Designing a minibinder against a MerR family transcriptional regulator

The target is a MerR family transcriptional regulator from Betaproteobacteria.

Target sequence: MNLQSTTAVWLNGDGVCQIEYLAEISGLSLDEIEDLIDNEVINPVDPAQSPRMFALEGVATAQMARRLRDDFLLDRHGLALALTLMRRVTQLESELQALRARAGRV

Starting binder sequence: SEIEEELEKLADKLIEIVEIVLTLLEALSPEVYKEKAKIFEEALKIENPFEKFFKLAELLASIFKFLGENFGGHGEEFKERFERIIETFKELEN

The two are predicted to dock like this:
Amino acid sequence: MNLQSTTAVWLNGDGVCQIEYLAEISGLSLDEIEDLIDNEVINPVDPAQSPRMFALEGVATAQMARRLRDDFLLDRHGLALALTLMRRVTQLESELQALRARAGRV
Amino acid sequence: SEIEEELEKLADKLIEIVEIVLTLLEALSPEVYKEKAKIFEEALKIENPFEKFFKLAELLASIFKFLGENFGGHGEEFKERFERIIETFKELEN
């Protein structure tokens, strides 16, 4: 982990950070992070809170997004699509397991 | 049946996933995109929800295998995830 991850934890006390630290630590632009928020890939801890705060889970997601962007040479739109893809696959896996459990009861 | 109805909904979600993956694939390898898009078009014609789901999941696994072999990163991870989805699906078929 680099020094910027340590700084984010220190500044927030409870392992939360503002969007500017999320961008700095992840290597994504603020626009890219706003795209992730708009697509509900990353969510603030409390949407009513100002300024918006993001948990360490969001940091990990943003860092993964940067690696995806770099691995596949994605532009801003492509990155949002890739992360939507990751979310939808996880949702599908969960729904399939739920269906298996219901079928087993019948 | 209730299981068939749920599988139709899951197949619809797979279609959305394939559309996203094909959009990304077109940017990375237009030749492979063209091949996989034809397979997708054939899968959309399948009316049996079990068969459709299986074909879409196989298509995704093959695309992610290609991505893992040629671009690294998450391709192999997603290939394995779709292989597990296929295994779970085969269990439901019975």

All structures and binding outcomes described here are computed predictions rather than measurements.

1. Q: What do p.Leu24Ile and p.Phe64His do to the starting binder? A: Predicted affinity decreases, so the starting design remains the current lead. Binder Leu24, in helix 1, rests against target Gly78, Leu81 and Ala82, while Phe64, in helix 3, meets target Leu85. The mutant cannot be placed reliably on the target. A differently branched side chain or a polar ring may suit this largely nonpolar patch poorly.

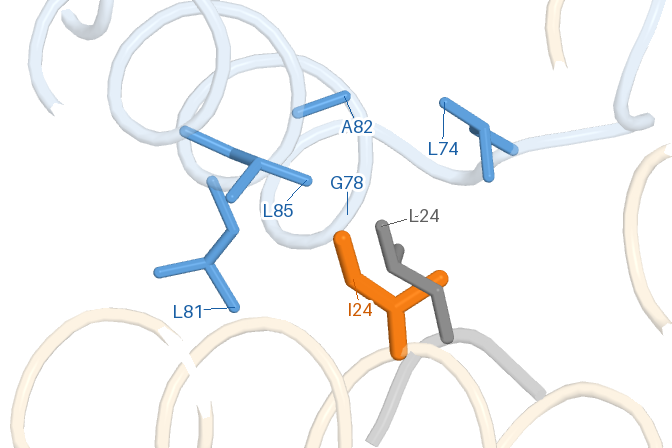
The site of p.Leu24Ile, with the old side chain in gray, the new one in orange, and target Leu74, Gly78, Leu81, Ala82 and Leu85 in blue. Only one of the repeated predictions is pictured each time, with dashes for its possible hydrogen bonds; the text follows the consensus of the predictions, so the two can differ.

2. Q: How does the binder respond to p.Leu7Ile with p.His74Asp? A: Predicted affinity increases greatly, and this mutant becomes the current lead. In helix 1, Ile7 only grazes target Leu99, which Leu7 lay against. In helix 4, Asp74 keeps the histidine's contact with target Leu68 and adds Phe72, while binder Arg81 gains target Val89. A smaller residue at position 74 may let the helix settle better, despite the nearby negative charge of target Asp71, but neither mutation is tested alone.

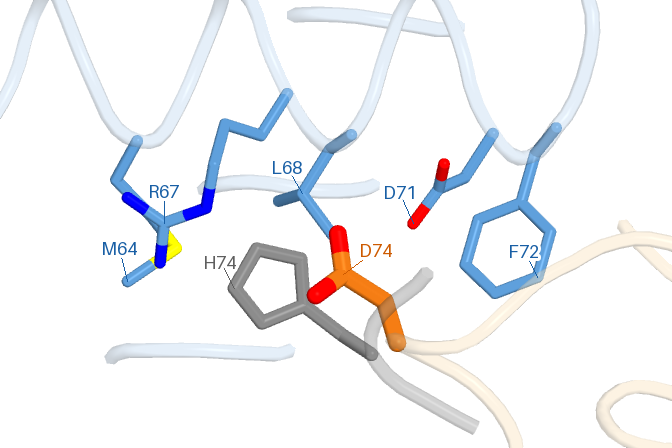
Binder p.His74Asp beside target Met64, Arg67, Leu68, Asp71 and Phe72.

3. Q: What follows from p.Phe78Ser and p.Ile85Leu, both in helix 4? A: The pair is predicted to impair binding severely. In the current lead, Phe78 touches target Met86 and Val89, and Ile85 touches target Glu93 and Leu96. No dependable bound arrangement emerges for the mutant. Trading a large hydrophobic ring for a small polar serine is the more drastic change and the likelier cause, although the leucine may contribute.

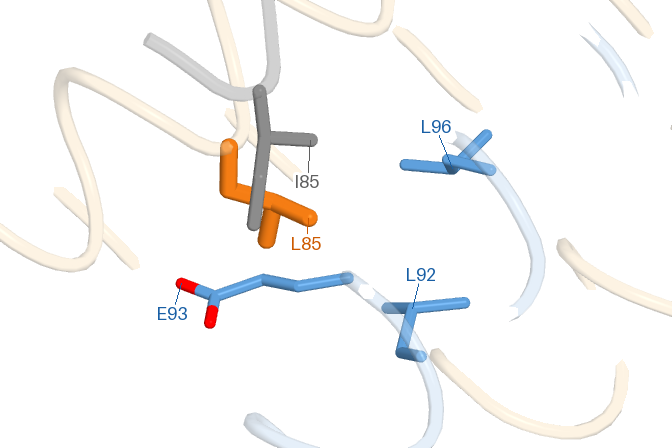
Binder p.Ile85Leu with target Leu92, Glu93 and Leu96.

4. Q: What happens when helix 4 receives p.Ile85Tyr and p.Leu92Tyr? A: Predicted affinity is far lower. Binder Ile85 normally sits against target Glu93 and Leu96, and binder Leu92 against target Leu99 and Arg100. The mutant's position is too uncertain to assign new contacts. Two bulky, rigid rings may be hard to accommodate where aliphatic side chains meet the target helix.

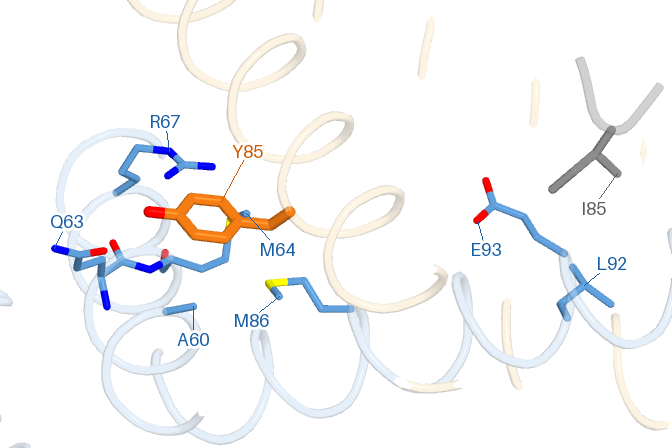
Binder p.Ile85Tyr, laid onto the earlier design's pose, with target residues including Met64, Arg67, Met86, Leu92 and Glu93.

5. Q: How do p.Glu6Gln and p.Phe71Leu compare with the current lead? A: They are expected to reduce affinity. In helix 1, Gln6 still touches target Leu99 but lacks the glutamate's salt bridge to target Arg102. In helix 3, Leu71 contacts target Phe72 as the phenylalanine did. The missing charge pair, the loss of an aromatic partner for Phe72, or both could be responsible.

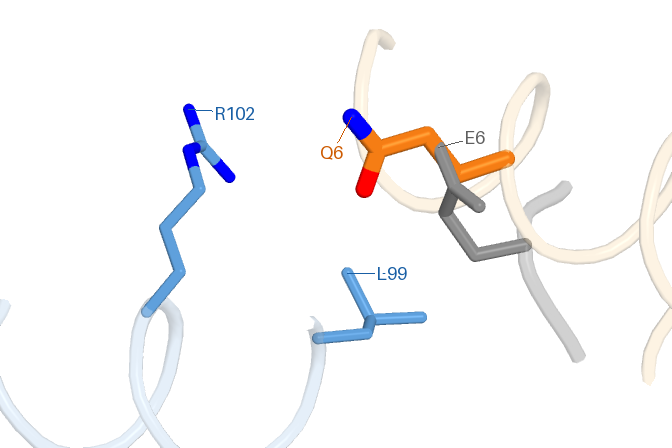
Binder p.Glu6Gln near target Leu99 and Arg102.

6. Q: What is the effect of p.Asp74Ala and p.Leu92Ile in helix 4? A: They are predicted to boost binding, and both are carried into the current lead. Ala74 keeps target Leu68, gives up Phe72, and now touches target Asp71. Both it and binder Gly73 form backbone hydrogen bonds to that aspartate, plausibly because removing a like charge allows a closer approach. Ile92 adds target Leu96 to its contacts with Leu99 and Arg100. Elsewhere, binder Leu10 gains target Glu95 and binder Phe53 gains target Leu96. Either mutation may supply the benefit.

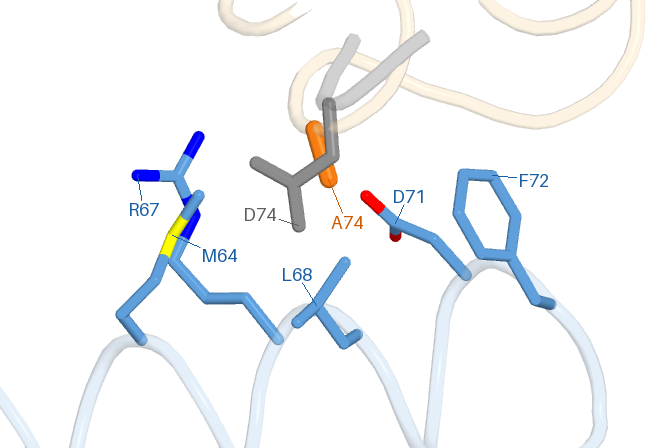
Binder p.Asp74Ala among target Met64, Arg67, Leu68, Asp71 and Phe72.

7. Q: What do two arginines, p.Ile20Arg and p.Phe71Arg, bring about? A: Predicted affinity decreases. Ile20, in helix 1, covers target Leu81, Thr84 and Leu85, whereas Arg20 lies against target Arg88, another positive charge. Binder Arg71 still reaches target Phe72, but the hydrogen bond from binder Gly73 disappears. Exchanging hydrophobic contact for charge repulsion is a reasonable explanation, and a few new contacts along helix 1 apparently do not compensate.

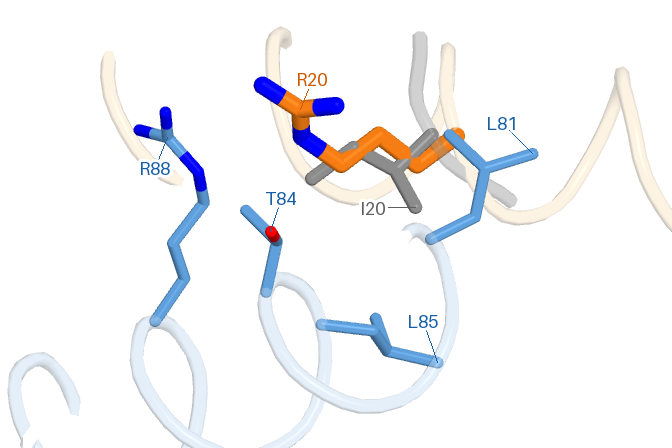
Binder p.Ile20Arg with target Leu81, Thr84, Leu85 and Arg88.

8. Q: How does a mutant with p.Lys13Gly and p.Gly75Ala fare? A: Predicted affinity is about the same, and the current lead is kept. In helix 1, Gly13 loses the lysine's packing and salt bridge with target Glu95. In helix 4, Ala75 makes fuller contact with target Phe72 than glycine did, although some packing elsewhere is lost. The salt bridge may be dispensable, or the two mutations may offset each other.

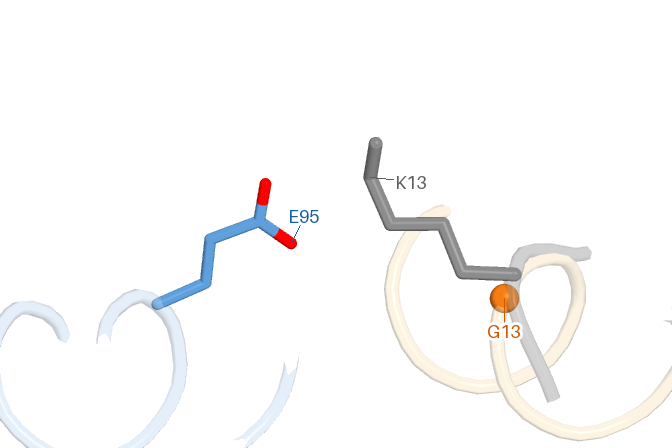
Binder p.Lys13Gly opposite target Glu95.

9. Q: What comes of combining p.Leu67Trp and p.Phe82Val? A: The combination is expected to reduce affinity sharply. Trp67, in helix 3, retains the leucine's contact with target Phe72. Phe82, in helix 4, reached target Val89, but the shorter valine has no lasting contact. Binder Gly73 and Ala74 also lose interactions with target Asp71. A gap at one site and crowding at the other may shift the binder, outweighing a new salt bridge from binder Arg84 to target Glu93.

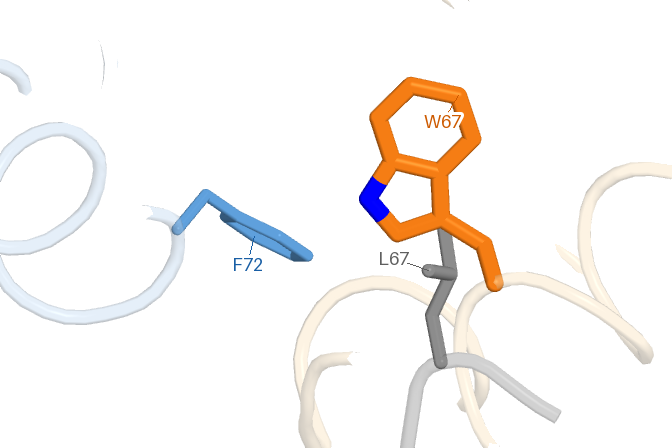
Binder p.Leu67Trp next to target Phe72.

10. Q: Where do p.Leu28Phe and p.Phe89Tyr leave the binder? A: Predicted affinity is much lower. Position 28, in helix 1, contacts target Phe72 before and after, and position 89, in helix 4, only brushes target Leu96 in either form. These local contacts do not explain the result. Farther away, binder Glu6 loses its salt bridge and Gly73 its hydrogen bond, so the added bulk may disturb how the helices sit.

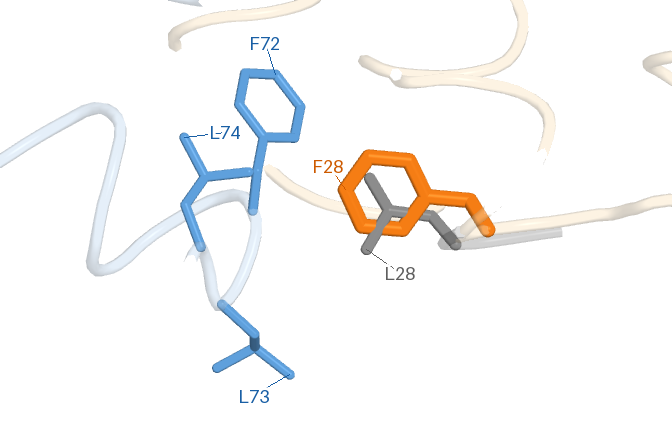
Binder p.Leu28Phe with target Phe72, Leu73 and Leu74.

11. Q: What changes with p.Phe54Leu and p.Phe89Gln? A: Predicted affinity is essentially unchanged, and neither mutation is adopted. Position 54, in helix 3, makes no consistent target contact with either side chain, and Gln89 skims target Leu96 just as Phe89 did. Both positions lie outside the main contact surface, which may explain why these particular substitutions are tolerated.

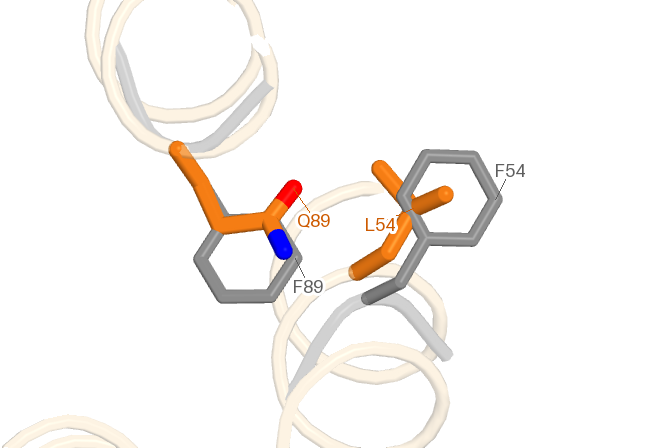
The binder sites of p.Phe89Gln and p.Phe54Leu, with no target residue near enough to draw.

12. Q: How do the neighboring mutations p.Glu77Asp and p.Phe78Leu play out? A: They are predicted to diminish binding. Asp77 preserves the salt bridge to target Arg67 but loses the glutamate's contact with target Met64. In the current lead, Phe78 spans target Met64, Leu68, Leu85 and Val89, while Leu78 meets only target Met86. Both replacements keep their charge or hydrophobicity, which suggests that reach also matters in this part of helix 4.

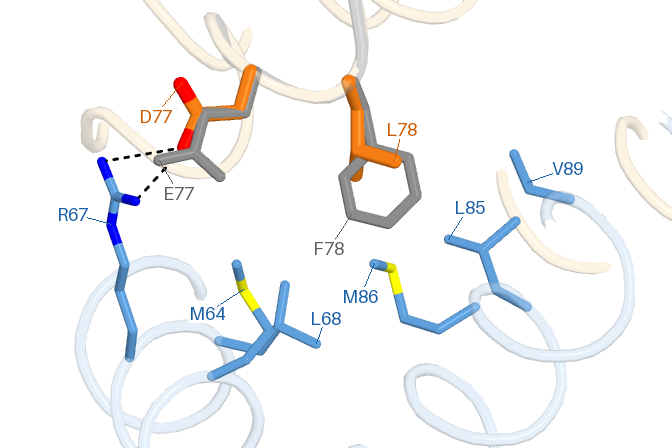
Binder p.Phe78Leu and p.Glu77Asp with target Met64, Arg67, Leu68, Leu85, Met86 and Val89.

13. Q: What results from p.Gly75Ala together with p.Ile85Met? A: Predicted affinity holds roughly steady, so the current lead stands. Ala75 again settles against target Phe72, and Met85 adds target Leu92 to the isoleucine's contacts with Glu93 and Leu96. Meanwhile, binder Ala74, Phe78 and Arg81 each give up some packing. A flexible hydrophobic side chain seems acceptable at position 85, with gains and losses perhaps balancing.

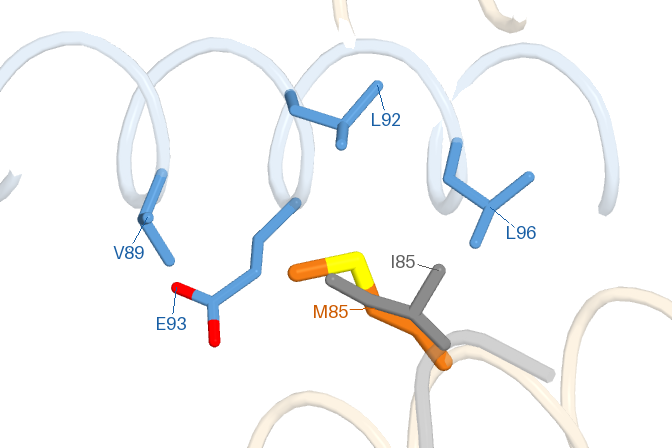
Binder p.Ile85Met beside target Val89, Leu92, Glu93 and Leu96.

14. Q: What is the outcome of p.Phe71Met with p.Phe78Asn? A: Predicted affinity decreases steeply. Met71 maintains contact with target Phe72, but Asn78 keeps none of the ring's hold on target Met64, Leu68, Leu85 and Val89. Interactions with target Asp71 are lost too. Serine, leucine and asparagine at binder position 78 all occur in mutants with lower predicted affinity. That points to a need for the large ring, although each comes with a second mutation.

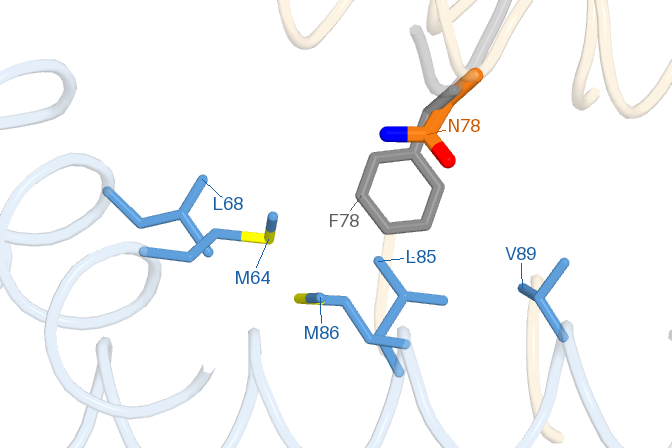
Binder p.Phe78Asn among target Met64, Leu68, Leu85, Met86 and Val89.

15. Q: How does the binder take to p.Glu16Trp and p.Leu67Phe? A: This mutant is predicted to impair binding. In helix 1, Trp16 lies against target Arg88, replacing the salt bridge made by Glu16. Phe67 touches target Phe72 as leucine did, and binder Phe78 loses target Leu85. The arginine may prefer an opposite charge to an aromatic face, though extra bulk at position 67 could also be costly.

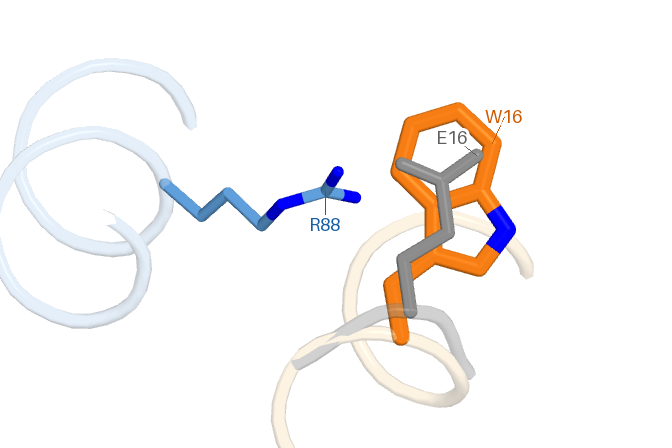
Binder p.Glu16Trp facing target Arg88.

16. Q: What do p.Leu67Lys and p.Glu77Asp do together? A: Predicted affinity is lower. Neither new side chain engages the target consistently, so position 67 loses target Phe72 and position 77 loses both target Met64 and the salt bridge to Arg67. Lysine is probably a poor substitute in a hydrophobic contact. Asp77 did form the bridge in mutant 12, so the shorter acid's reach may depend on its surroundings.

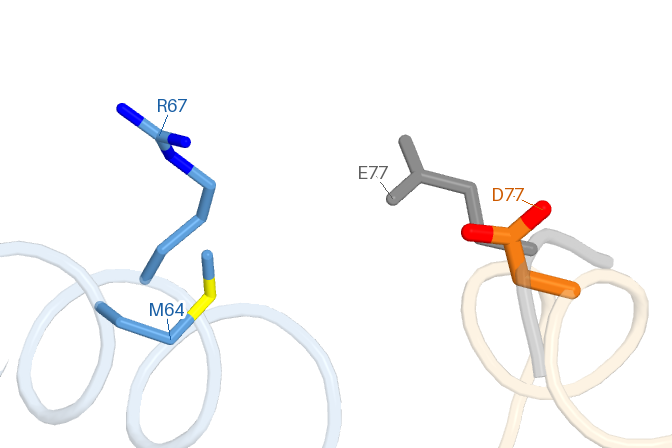
Binder p.Glu77Asp near target Met64 and Arg67.

17. Q: What happens with p.Ile20Pro and p.Arg84Asn? A: The pair is expected to reduce affinity. Pro20 retains target Leu81 but lets go of Thr84 and Leu85, and binder Glu16 trades its salt bridge with target Arg88 for a backbone hydrogen bond. Position 84, in helix 4, has no stable target contact in either design. Proline is therefore the likelier cause, as it covers less surface and can distort a helix.

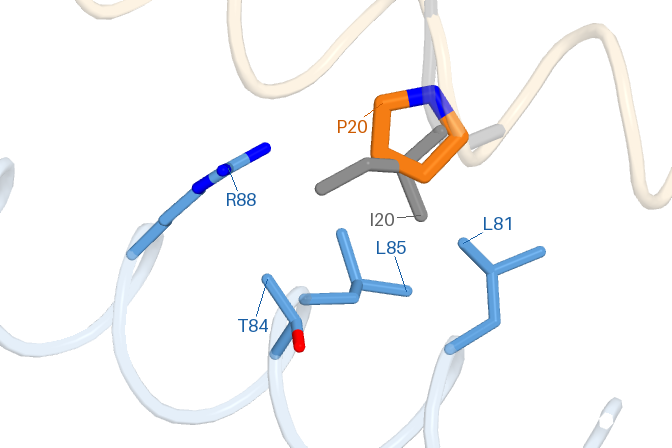
Binder p.Ile20Pro with target Leu81, Thr84, Leu85 and Arg88.

18. Q: How do p.Glu6Gln and p.Ile20Trp affect the current lead? A: Predicted affinity decreases, and neither is kept. Gln6 stays on target Leu99 and offers target Arg102 a hydrogen bond in place of a salt bridge. Trp20 touches target Thr84 and Arg88 but leaves Leu81 and Leu85, while binder Thr23 and Leu24 also lose target Leu81. Tryptophan may be too large here, though the lost charge at position 6 could matter as well.

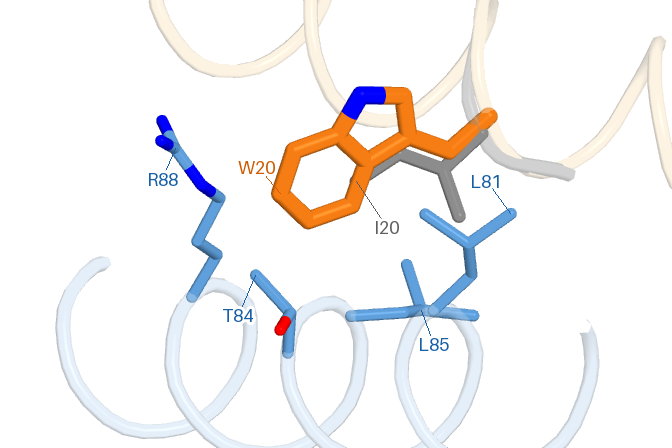
Binder p.Ile20Trp alongside target Leu81, Thr84, Leu85 and Arg88.

The best design overall is mutant 6, which carries p.Leu7Ile, p.His74Ala (by way of aspartate) and p.Leu92Ile. Its predicted affinity is far higher than that of the starting design, and its interface is modelled with confidence.

Final binder sequence: SEIEEEIEKLADKLIEIVEIVLTLLEALSPEVYKEKAKIFEEALKIENPFEKFFKLAELLASIFKFLGENFGGAGEEFKERFERIIETFKEIEN

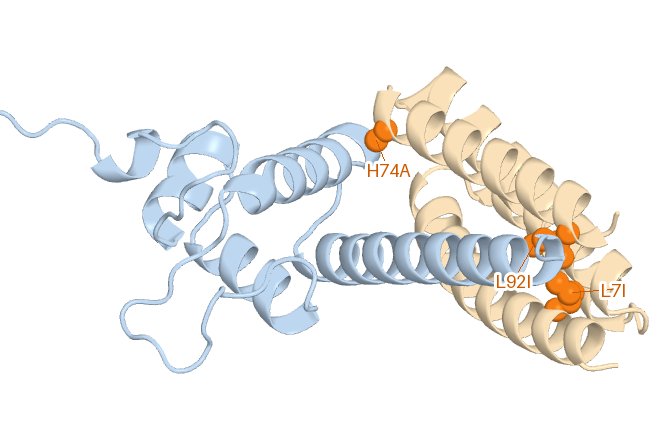
The whole final complex, with the target in pale blue, the binder in pale orange, and side chains that differ from the start as orange spheres.

The predictions favor a binder that lays well-fitted hydrophobic side chains along the target helix running from Leu81 to Leu99. Because the mutations come in pairs, preferences at single positions are inferences. In binder helix 1, Leu10, Leu14, Ile17, Ile20 and Leu24 supply medium-sized aliphatic groups. In helix 4, the predictions favor phenylalanine at positions 78 and 82 around target Val89, isoleucine or methionine at 85, and an aliphatic residue such as isoleucine at 92. Binder Leu28, Leu67 and Phe71 surround target Phe72, and a small, uncharged residue at position 74 suits backbone hydrogen bonding to target Asp71.

Around this core, the predictions favor glutamates at binder positions 6, 16 and 77, paired with target Arg102, Arg88 and Arg67, respectively. They argue against shrinking Phe78, putting arginine, proline or tryptophan at position 20, adding bulky rings at positions 28, 67, 85 or 92, and placing like charges beside target Asp71 or Arg88.